The target is an antibiotic biosynthesis monooxygenase from Desulfobacteraceae, and the sequence shown may be one domain of it. The binder is a nanobody of 118 residues. Every structure and every verdict below was computed; nothing was measured.

Target sequence: MKISAVTVRVKKTFVNDFIEASKIHQADTVKEEGNLRFDFLQSLDDPTLFLFYEAYKSQADIEIHRKADSYRSWREAVDPWMSVPRVGVGYRAVAPDEGESFGYP

Starting nanobody: EVQLQESGGGLVQAGGSLRLSCAASGSISSFFQTGWYRQAPGKQREVVAVILSSGTTDYVDSVKGRFTISRDNAKNTVYLQMNSLKPEDTAVYYCNVLALSPRIFVEWGKGTLVTVSS

Backbone model:
Amino acid sequence: MKISAVTVRVKKTFVNDFIEASKIHQADTVKEEGNLRFDFLQSLDDPTLFLFYEAYKSQADIEIHRKADSYRSWREAVDPWMSVPRVGVGYRAVAPDEGESFGYP
Amino acid sequence: EVQLQESGGGLVQAGGSLRLSCAASGSISSFFQTGWYRQAPGKQREVVAVILSSGTTDYVDSVKGRFTISRDNAKNTVYLQMNSLKPEDTAVYYCNVLALSPRIFVEWGKGTLVTVSS
């Protein structure tokens, strides 16, 4: 199981555009067989700051996601709206543990 | 499928003006957004201006007050009026369309070169 948090900072004038495109991207991503979770969050204190909380069954499933046309189209649309390069950090489950119910109910 | 073709680029002196046009092979009014982007040598492509299906426009700070995006839906054409041009505006300018439904989709033009001499 592969868990990551991806931080995105967006140019102020494109915050609403980013939200609209990324809601669709989130809905598409959670349909992928290898995806366990793909949460799209906005900071309460900084409306330009976003977090994707992601979990996949395996590294191979992440590579399938990154090769998908939907992912490439989303990246192409949103990359110019980012104010800095996005930052991804990997995690392991400590609690809850990575048991059968880690994904959505 | 929509094809996009930019025109109106060229060489202009600082302080000058150019009007870029982007002709679409089909309807542009139904897209979530149409816009102008630019790429200077050795730099990443950046957003310049967008116009949403609602007609709302947004600009990057560096062009506010100098550039105007507009759209003629009857001609399926998007325009970028560029006034008070500066050498730092030198780039290849691209138009695009962005659809969100039924799926996220971006279509780009081939680009038109704008060179602003000092």

Residues are numbered sequentially along each chain. The target site is mostly helical. It combines nonpolar and aromatic surface (Ala21, Ile24, Trp74, Ala77, Pro80, Trp81) with acidic residues (Asp17, Glu20, Asp28, Glu76), and a neighboring loop adds Lys11, Thr13 and Phe14.

In the starting model, the nanobody's CDR3 supplied most of the nonpolar contact: Leu98 against target Ala77 and Trp81, Leu100 against Glu20, Ala21 and Ile24, Ile104 around Ile24 and Trp74, and Val106 on Glu76 and Ala77. In CDR1, Phe32 packed on Asp17 and Glu20, while Gln33 hydrogen-bonded to Asp17. In CDR2, Val50 met Phe14, and Asp58 sat near the like-charged Asp17. This design was the first incumbent.

### Mutant 1: F32L, L52M, R103S

This mutant was computed to be much more favorable than the incumbent and replaced it. In CDR1, Phe32 had packed on target Asp17 and Glu20; Leu32 packed on Asp17 and Trp81. In CDR2, Leu52 had made only marginal contact, whereas Met52 packed on Phe14. Residue 103 in CDR3 had no steady contact either way. The pose also shifted, and the unmutated Asp58 exchanged its like-charged neighbor Asp17 for a salt bridge with Lys11. That relief of repulsion may have contributed, but the three mutations were not separated.

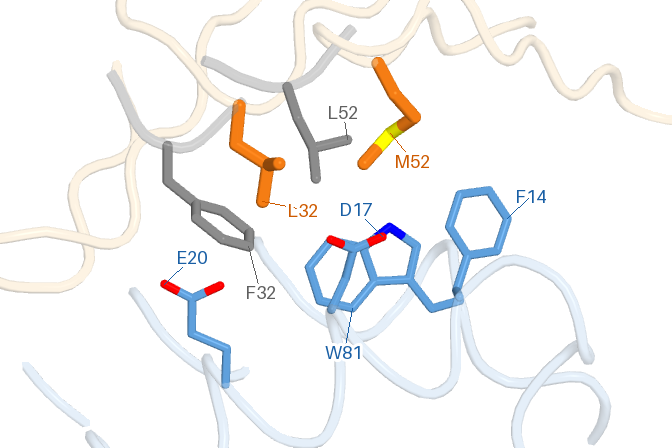
Close-up of F32L and L52M, with the old side chains gray, the new ones orange, and target residues Phe14, Asp17, Glu20 and Trp81 blue. The close-ups each come from a single predicted structure, whose polar contacts are dashed; a bond that most other predictions lack is treated as absent in the text.

### Mutant 2: L32K, D58Y, L100N

The predicted effect was strongly negative, and the incumbent stayed. Leu32 had packed on target Asp17 and Trp81, Asp58 had paired with Lys11 and touched Phe14, and Leu100 in CDR3 had packed on Glu20 and Ala21. The mutant gave no reliable pose, so its new contacts are unknown. One plausible factor is that tyrosine has no negative charge with which to keep the Lys11 salt bridge.

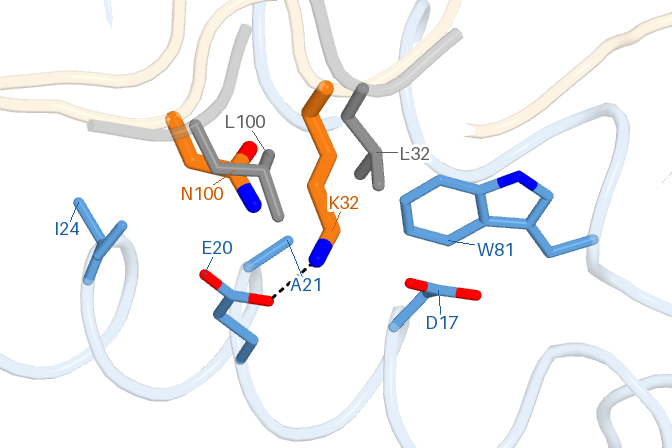
Close-up of L32K and L100N, with target residues Asp17, Glu20, Ala21, Ile24 and Trp81.

### Mutant 3: D58E, L98D, L100F

A large predicted loss followed, and the incumbent was kept. Leu98, in CDR3, had packed on target Ala77 and Trp81; Leu100 had covered Glu20 and Ala21; Asp58 had bridged to Lys11. No trustworthy pose emerged for the replacements. Placing a charged aspartate at 98, where a nonpolar side chain had met largely nonpolar surface, probably cost something, though the other two mutations may have contributed.

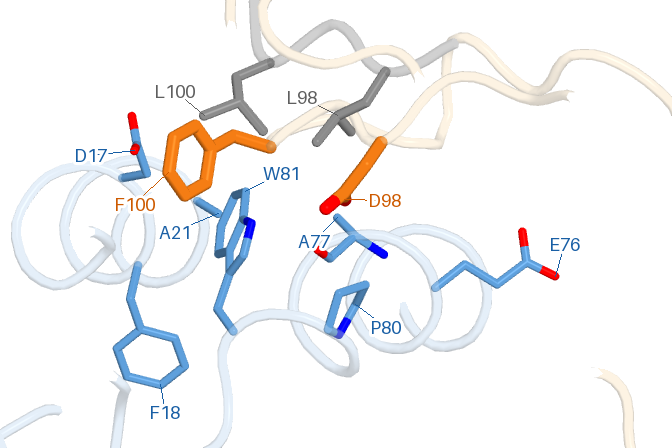
Close-up of L98D and L100F, laid onto the earlier design's pose, with target residues Asp17, Phe18, Ala21, Glu76, Ala77, Pro80 and Trp81.

### Mutant 4: V50A, L98R, L100F

Predicted affinity fell sharply, so the incumbent was retained. Val50 in CDR2 had packed on target Phe14, Leu98 on Ala77 and Trp81, and Leu100 on Glu20 and Ala21. Again the model could not settle the mutant's position, leaving its contacts undefined. Arginine at 98 would have put a charge where leucine had made nonpolar contact, a likely but unisolated handicap.

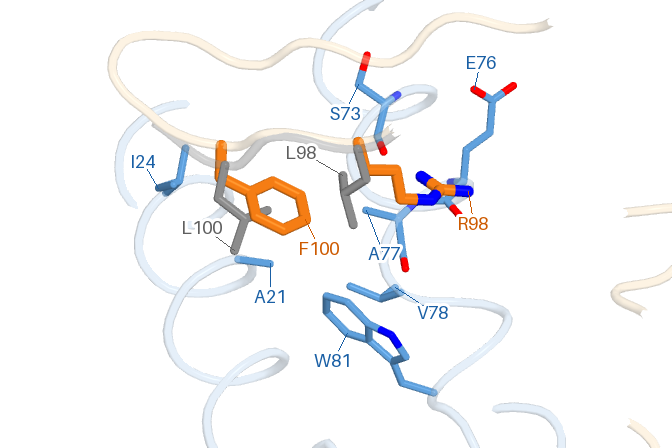
Close-up of L98R and L100F, laid onto the earlier design's pose, with target residues Ala21, Ile24, Ser73, Glu76, Ala77, Val78 and Trp81.

### Mutant 5: Q33G, D58E, L100Y

This combination was computed to be far less favorable, and the incumbent held. Gln33 had hydrogen-bonded to target Trp81; Gly33 made no steady contact, as expected of a residue without a side chain. Glu58 still packed on Phe14 but hydrogen-bonded to Thr13 in place of the salt bridge with Lys11. Tyr100 packed on Ile24 rather than on Glu20 and Ala21. New contacts from Met52 to Asp17 and from Ser103 to Asp28 did not offset the predicted loss.

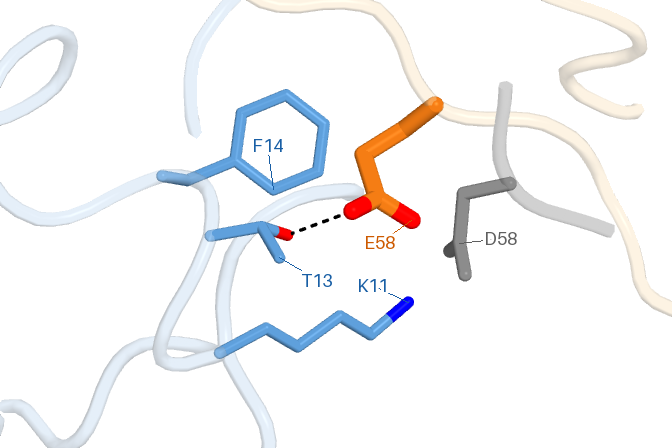
Close-up of D58E, with target residues Lys11, Thr13 and Phe14.

### Mutant 6: L32K, L98W, V106T

These mutations were expected to hurt badly, and the incumbent remained. Lys32 kept contact with target Asp17 and formed salt bridges with Asp17 and Glu20, but lost Leu32's packing on Trp81. Trp98 retained Ala77 and Trp81 and added Ala21. In CDR3, Val106 had packed on Glu76; Thr106 packed on and hydrogen-bonded to Ser73. With so many contacts kept or gained, the contact list does not explain the result.

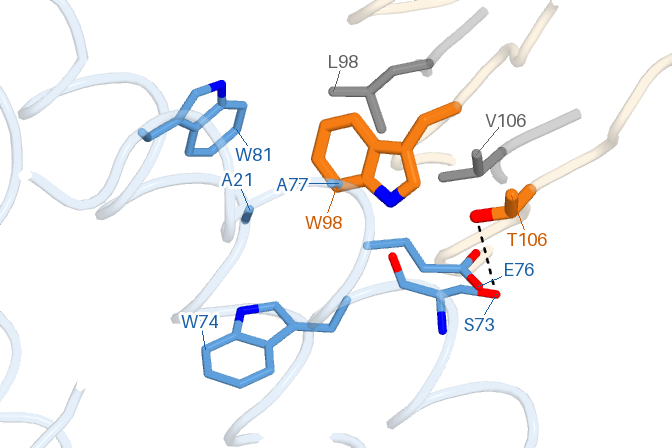
Close-up of L98W and V106T, with target residues Ala21, Ser73, Trp74, Glu76, Ala77 and Trp81.

### Mutant 7: L32I, L98I, L100R

The predicted effect was again strongly negative, leaving the incumbent in place. Ile32 kept target Trp81 but lost Asp17. Ile98 held Ala77 and exchanged Trp81 for Glu76. Arg100 packed on Ile24, whereas Leu100 had packed on Glu20 and Ala21. The framework residue Trp108 also lost its hydrogen bond to Glu76. A charged side chain packing against nonpolar Ile24 may be part of the explanation.

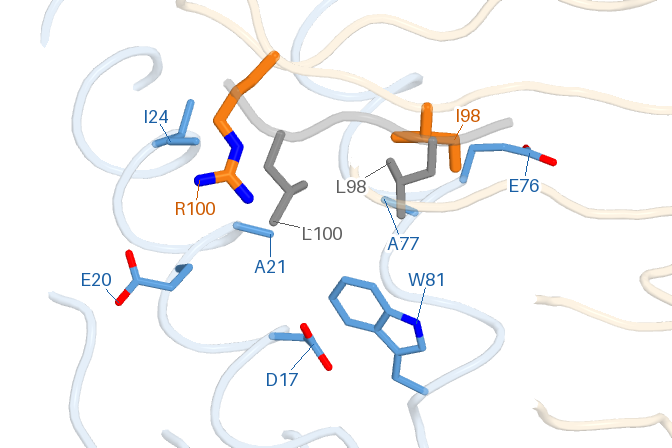
Close-up of L98I and L100R, with target residues Asp17, Glu20, Ala21, Ile24, Glu76, Ala77 and Trp81.

### Mutant 8: T34A, T56I, L98V

Here came a predicted gain, and this mutant became the incumbent. Residue 34 in CDR1 made no steady contact before or after. In CDR2, Thr56 had only grazed target Thr13, and Ile56 had no steady contact. Val98 kept Ala77 but gave up Leu98's packing on Trp81, while the unmutated Gln33 now packed on Trp81 as well as hydrogen-bonding to it. These modest changes do not clearly account for the improvement.

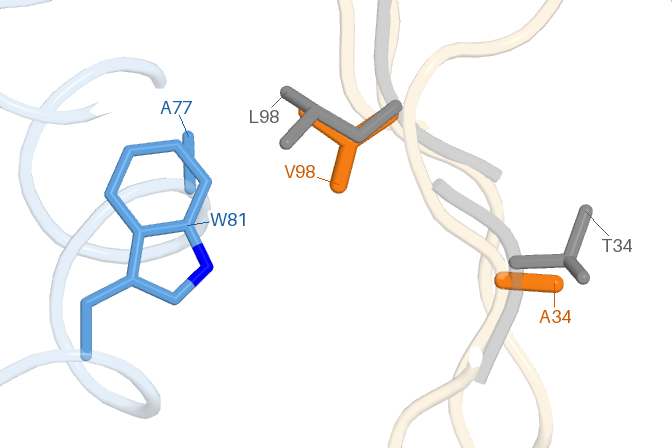
Close-up of T34A and L98V, with target residues Ala77 and Trp81.

### Mutant 9: Q33S, V98Y, L100H

A large predicted loss resulted, and the incumbent stayed. Ser33 lost both the hydrogen bond and the packing that Gln33 had made with target Trp81, perhaps because serine is shorter. Tyr98 gained ground, packing on Ser73, Glu76 and Ala77 and hydrogen-bonding to Glu76. His100 packed on Ile24 instead of Glu20 and Ala21. The pose shifted, and Val47 and Val50 both lost Pro80.

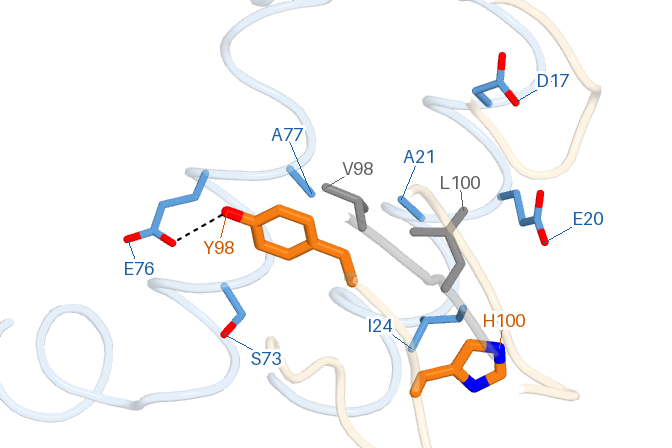
Close-up of V98Y and L100H, with target residues Asp17, Glu20, Ala21, Ile24, Ser73, Glu76 and Ala77.

### Mutant 10: L32G, Q33Y, M52I

Predicted affinity dropped steeply, and the incumbent was kept. Gly32 made no steady contact, where Leu32 had packed on target Asp17 and Trp81; it has no side chain to do so. Tyr33 still packed on Trp81, but its hydrogen bond went to Asp17. Met52 had packed on Phe14 and Trp81, while Ile52 only brushed Phe14 and Asp17. The pose moved, and Val106 lost Ala77.

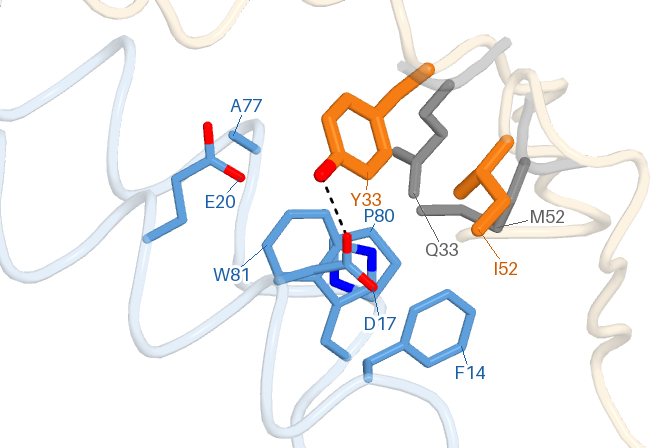
Close-up of Q33Y and M52I, with target residues Phe14, Asp17, Glu20, Ala77, Pro80 and Trp81.

### Mutant 11: V98A, I104V, V106I

This mutant was computed to be unfavorable, though not drastically so, and the incumbent held. Ala98 scarcely reached target Ala77, which Val98 had packed on. Val104 kept Ala21, Ile24 and Trp74 but lost Ser73; Ile106 kept Ser73 and Glu76 but lost Ala77. Smaller side chains at 98 and 104 may have left less nonpolar contact, despite new packing by Met52 on Asp17 and Ile56 on Phe14.

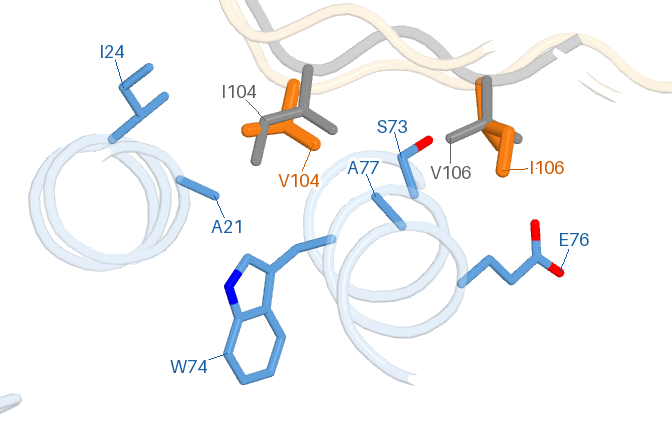
Close-up of I104V and V106I, with target residues Ala21, Ile24, Ser73, Trp74, Glu76 and Ala77.

### Mutant 12: Q33L, D58N, I104F

The predicted loss was large, and the incumbent remained. Leu33 packed on target Asp17 and Trp81 but could not keep Gln33's side-chain hydrogen bond. Asn58, lacking a charge, replaced the Lys11 salt bridge with a hydrogen bond to Asp17. Phe104 kept all of Ile104's contacts, added Ser70 and Ala77, and hydrogen-bonded to Asp28 through its backbone. The pose shifted, and losing the salt bridge may have outweighed this broader contact.

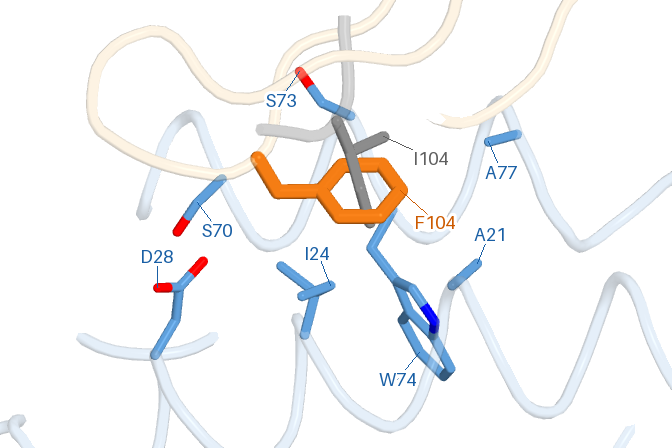
Close-up of I104F, with target residues Ala21, Ile24, Asp28, Ser70, Ser73, Trp74 and Ala77.

### Mutant 13: Q33Y, I104F, V106Q

These changes were expected to hurt severely, so the incumbent stayed. Gln33 had bonded to and packed on target Trp81, Ile104 had packed on Ala21, Ile24, Ser73 and Trp74, and Val106 on Ser73, Glu76 and Ala77. The prediction offered no dependable pose with which to compare them. Polar glutamine in place of nonpolar valine at 106 is one possible contributor.

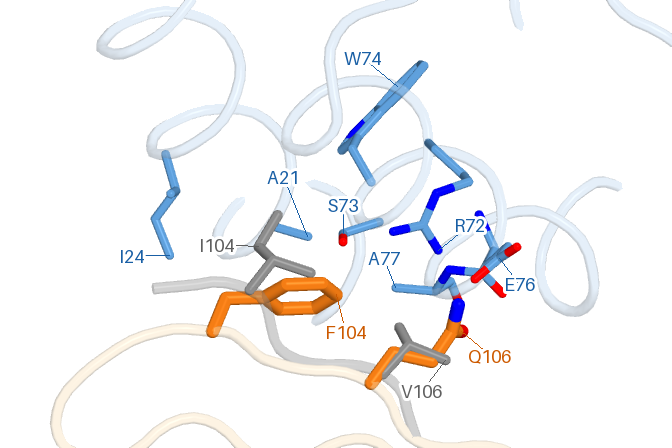
Close-up of I104F and V106Q, laid onto the earlier design's pose, with target residues Ala21, Ile24, Arg72, Ser73, Trp74, Glu76 and Ala77.

### Mutant 14: V50L, M52Y, V106R

The predicted effect was heavily negative, and the incumbent was retained. Val50 had packed on target Pro80, Met52 on Phe14 and Trp81, and Val106 on Ser73, Glu76 and Ala77. Where the new side chains would sit remained unresolved. Arginine at 106 would have brought bulk and charge to a position held by a small nonpolar residue, which may have counted against it.

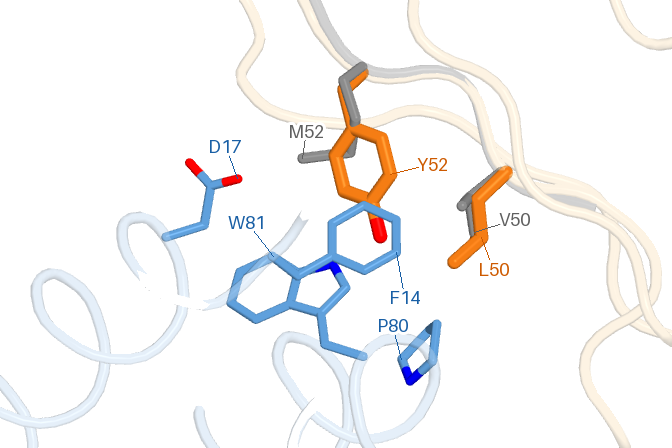
Close-up of V50L and M52Y, laid onto the earlier design's pose, with target residues Phe14, Asp17, Pro80 and Trp81.

### Mutant 15: D58I, I104M, V106A

Another large predicted loss left the incumbent unchanged. The pose moved markedly: Ile58 packed on target Ala60, Glu63, Ile64 and Lys67, far from Asp58's former partners Lys11 and Phe14. Met104 left Ala21, Ile24, Ser73 and Trp74 for Asp28, Lys31 and Glu32, and Ala106 made no steady contact. Isoleucine cannot form the Lys11 salt bridge, which may have helped release the original pose.

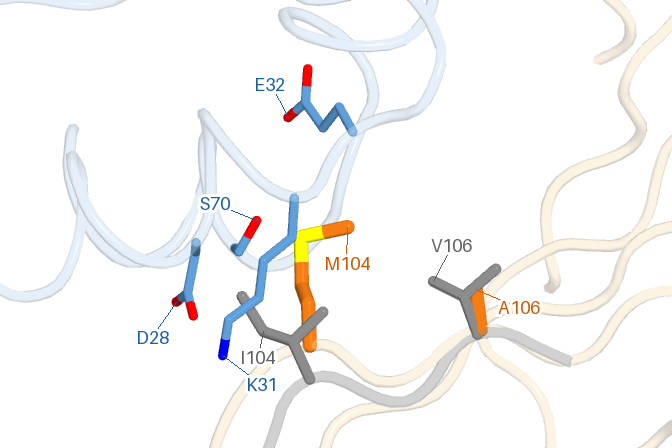
Close-up of I104M and V106A, with the old binder laid onto the new pose and target residues Asp28, Lys31, Glu32 and Ser70.

### Mutant 16: A99M, S101G, F105Y

Predicted affinity rose, and this mutant became the incumbent. All three mutations lie in CDR3, yet none of the old side chains had a steady target contact and none of the new ones gained one; Gly101 merely came near target Ile24. Elsewhere, Met52 added Asp17, Ile56 packed on Phe14, and Leu100 reached Ile24, while Val106 lost Ala77. Any benefit was probably indirect, and the contacts do not show which mutation mattered.

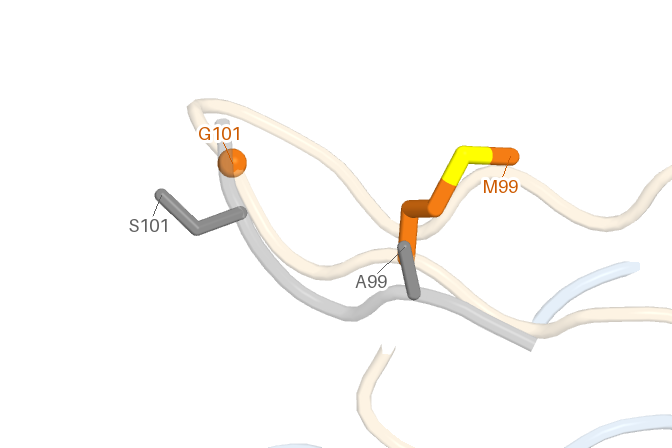
Close-up of A99M and S101G, with no target residue close enough to be drawn.

### Mutant 17: L32I, L100Y, I104L

This mutant brought a predicted loss of moderate size, and the incumbent stayed. Ile32 lost Leu32's packing on target Trp81. Tyr100 kept Glu20 and Ile24 and added Ala21. Leu104 retained Ala21, Ile24 and Trp74 but lost Ser73. The lost contacts at 32 and 104 may have outweighed the gain at 100, although the mutations were tested only together.

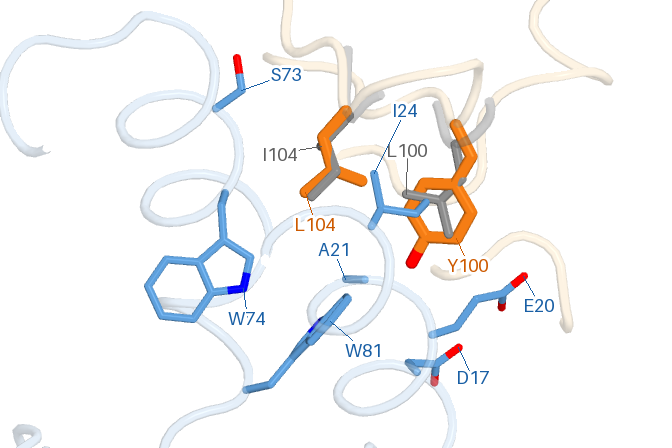
Close-up of L32I's companions L100Y and I104L, with target residues Asp17, Glu20, Ala21, Ile24, Ser73, Trp74 and Trp81.

### The final design and what the target favors

The overall best was mutant 16, with a large predicted gain over the starting nanobody and a confidently modelled interface.

Final nanobody: EVQLQESGGGLVQAGGSLRLSCAASGSISSFLQAGWYRQAPGKQREVVAVIMSSGITDYVDSVKGRFTISRDNAKNTVYLQMNSLKPEDTAVYYCNVVMLGPSIYVEWGKGTLVTVSS

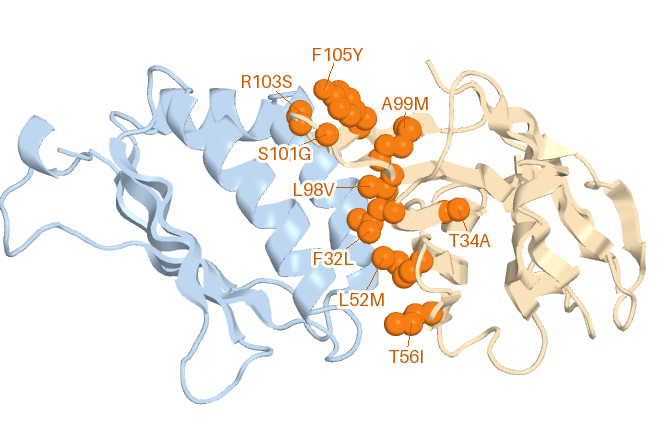
The whole final complex, with the target pale blue, the binder pale orange, and the side chains that differ from the start shown as orange spheres.

The predictions favor a mainly nonpolar CDR3 against the target's helices. Leu100 faced Glu20 and Ile24, and Ile104 faced Ala21, Ile24, Ser73 and Trp74; no substitute at either position appeared in an improved mutant. Val98, on Ala77, and Val106, on Ser73 and Glu76, suggest modest nonpolar side chains there. Polar, charged and larger replacements at these two positions all came with losses, as did alanine.

Around Trp81 and Phe14, the predictions favor Leu32, Gln33 and Met52, with Gln33 both packing on and hydrogen-bonding to Trp81. Asp58 is best kept for its salt bridge with Lys11: every replacement, even glutamate, accompanied a large predicted loss.

Contact count alone was a poor guide. Lys32 formed two salt bridges and Phe104 widened its packing, yet both belonged to losing mutants, while changes at 99, 101 and 105 accompanied a gain without steady contacts of their own. Because every mutant combined three mutations, these preferences are tendencies, not proven single-residue effects.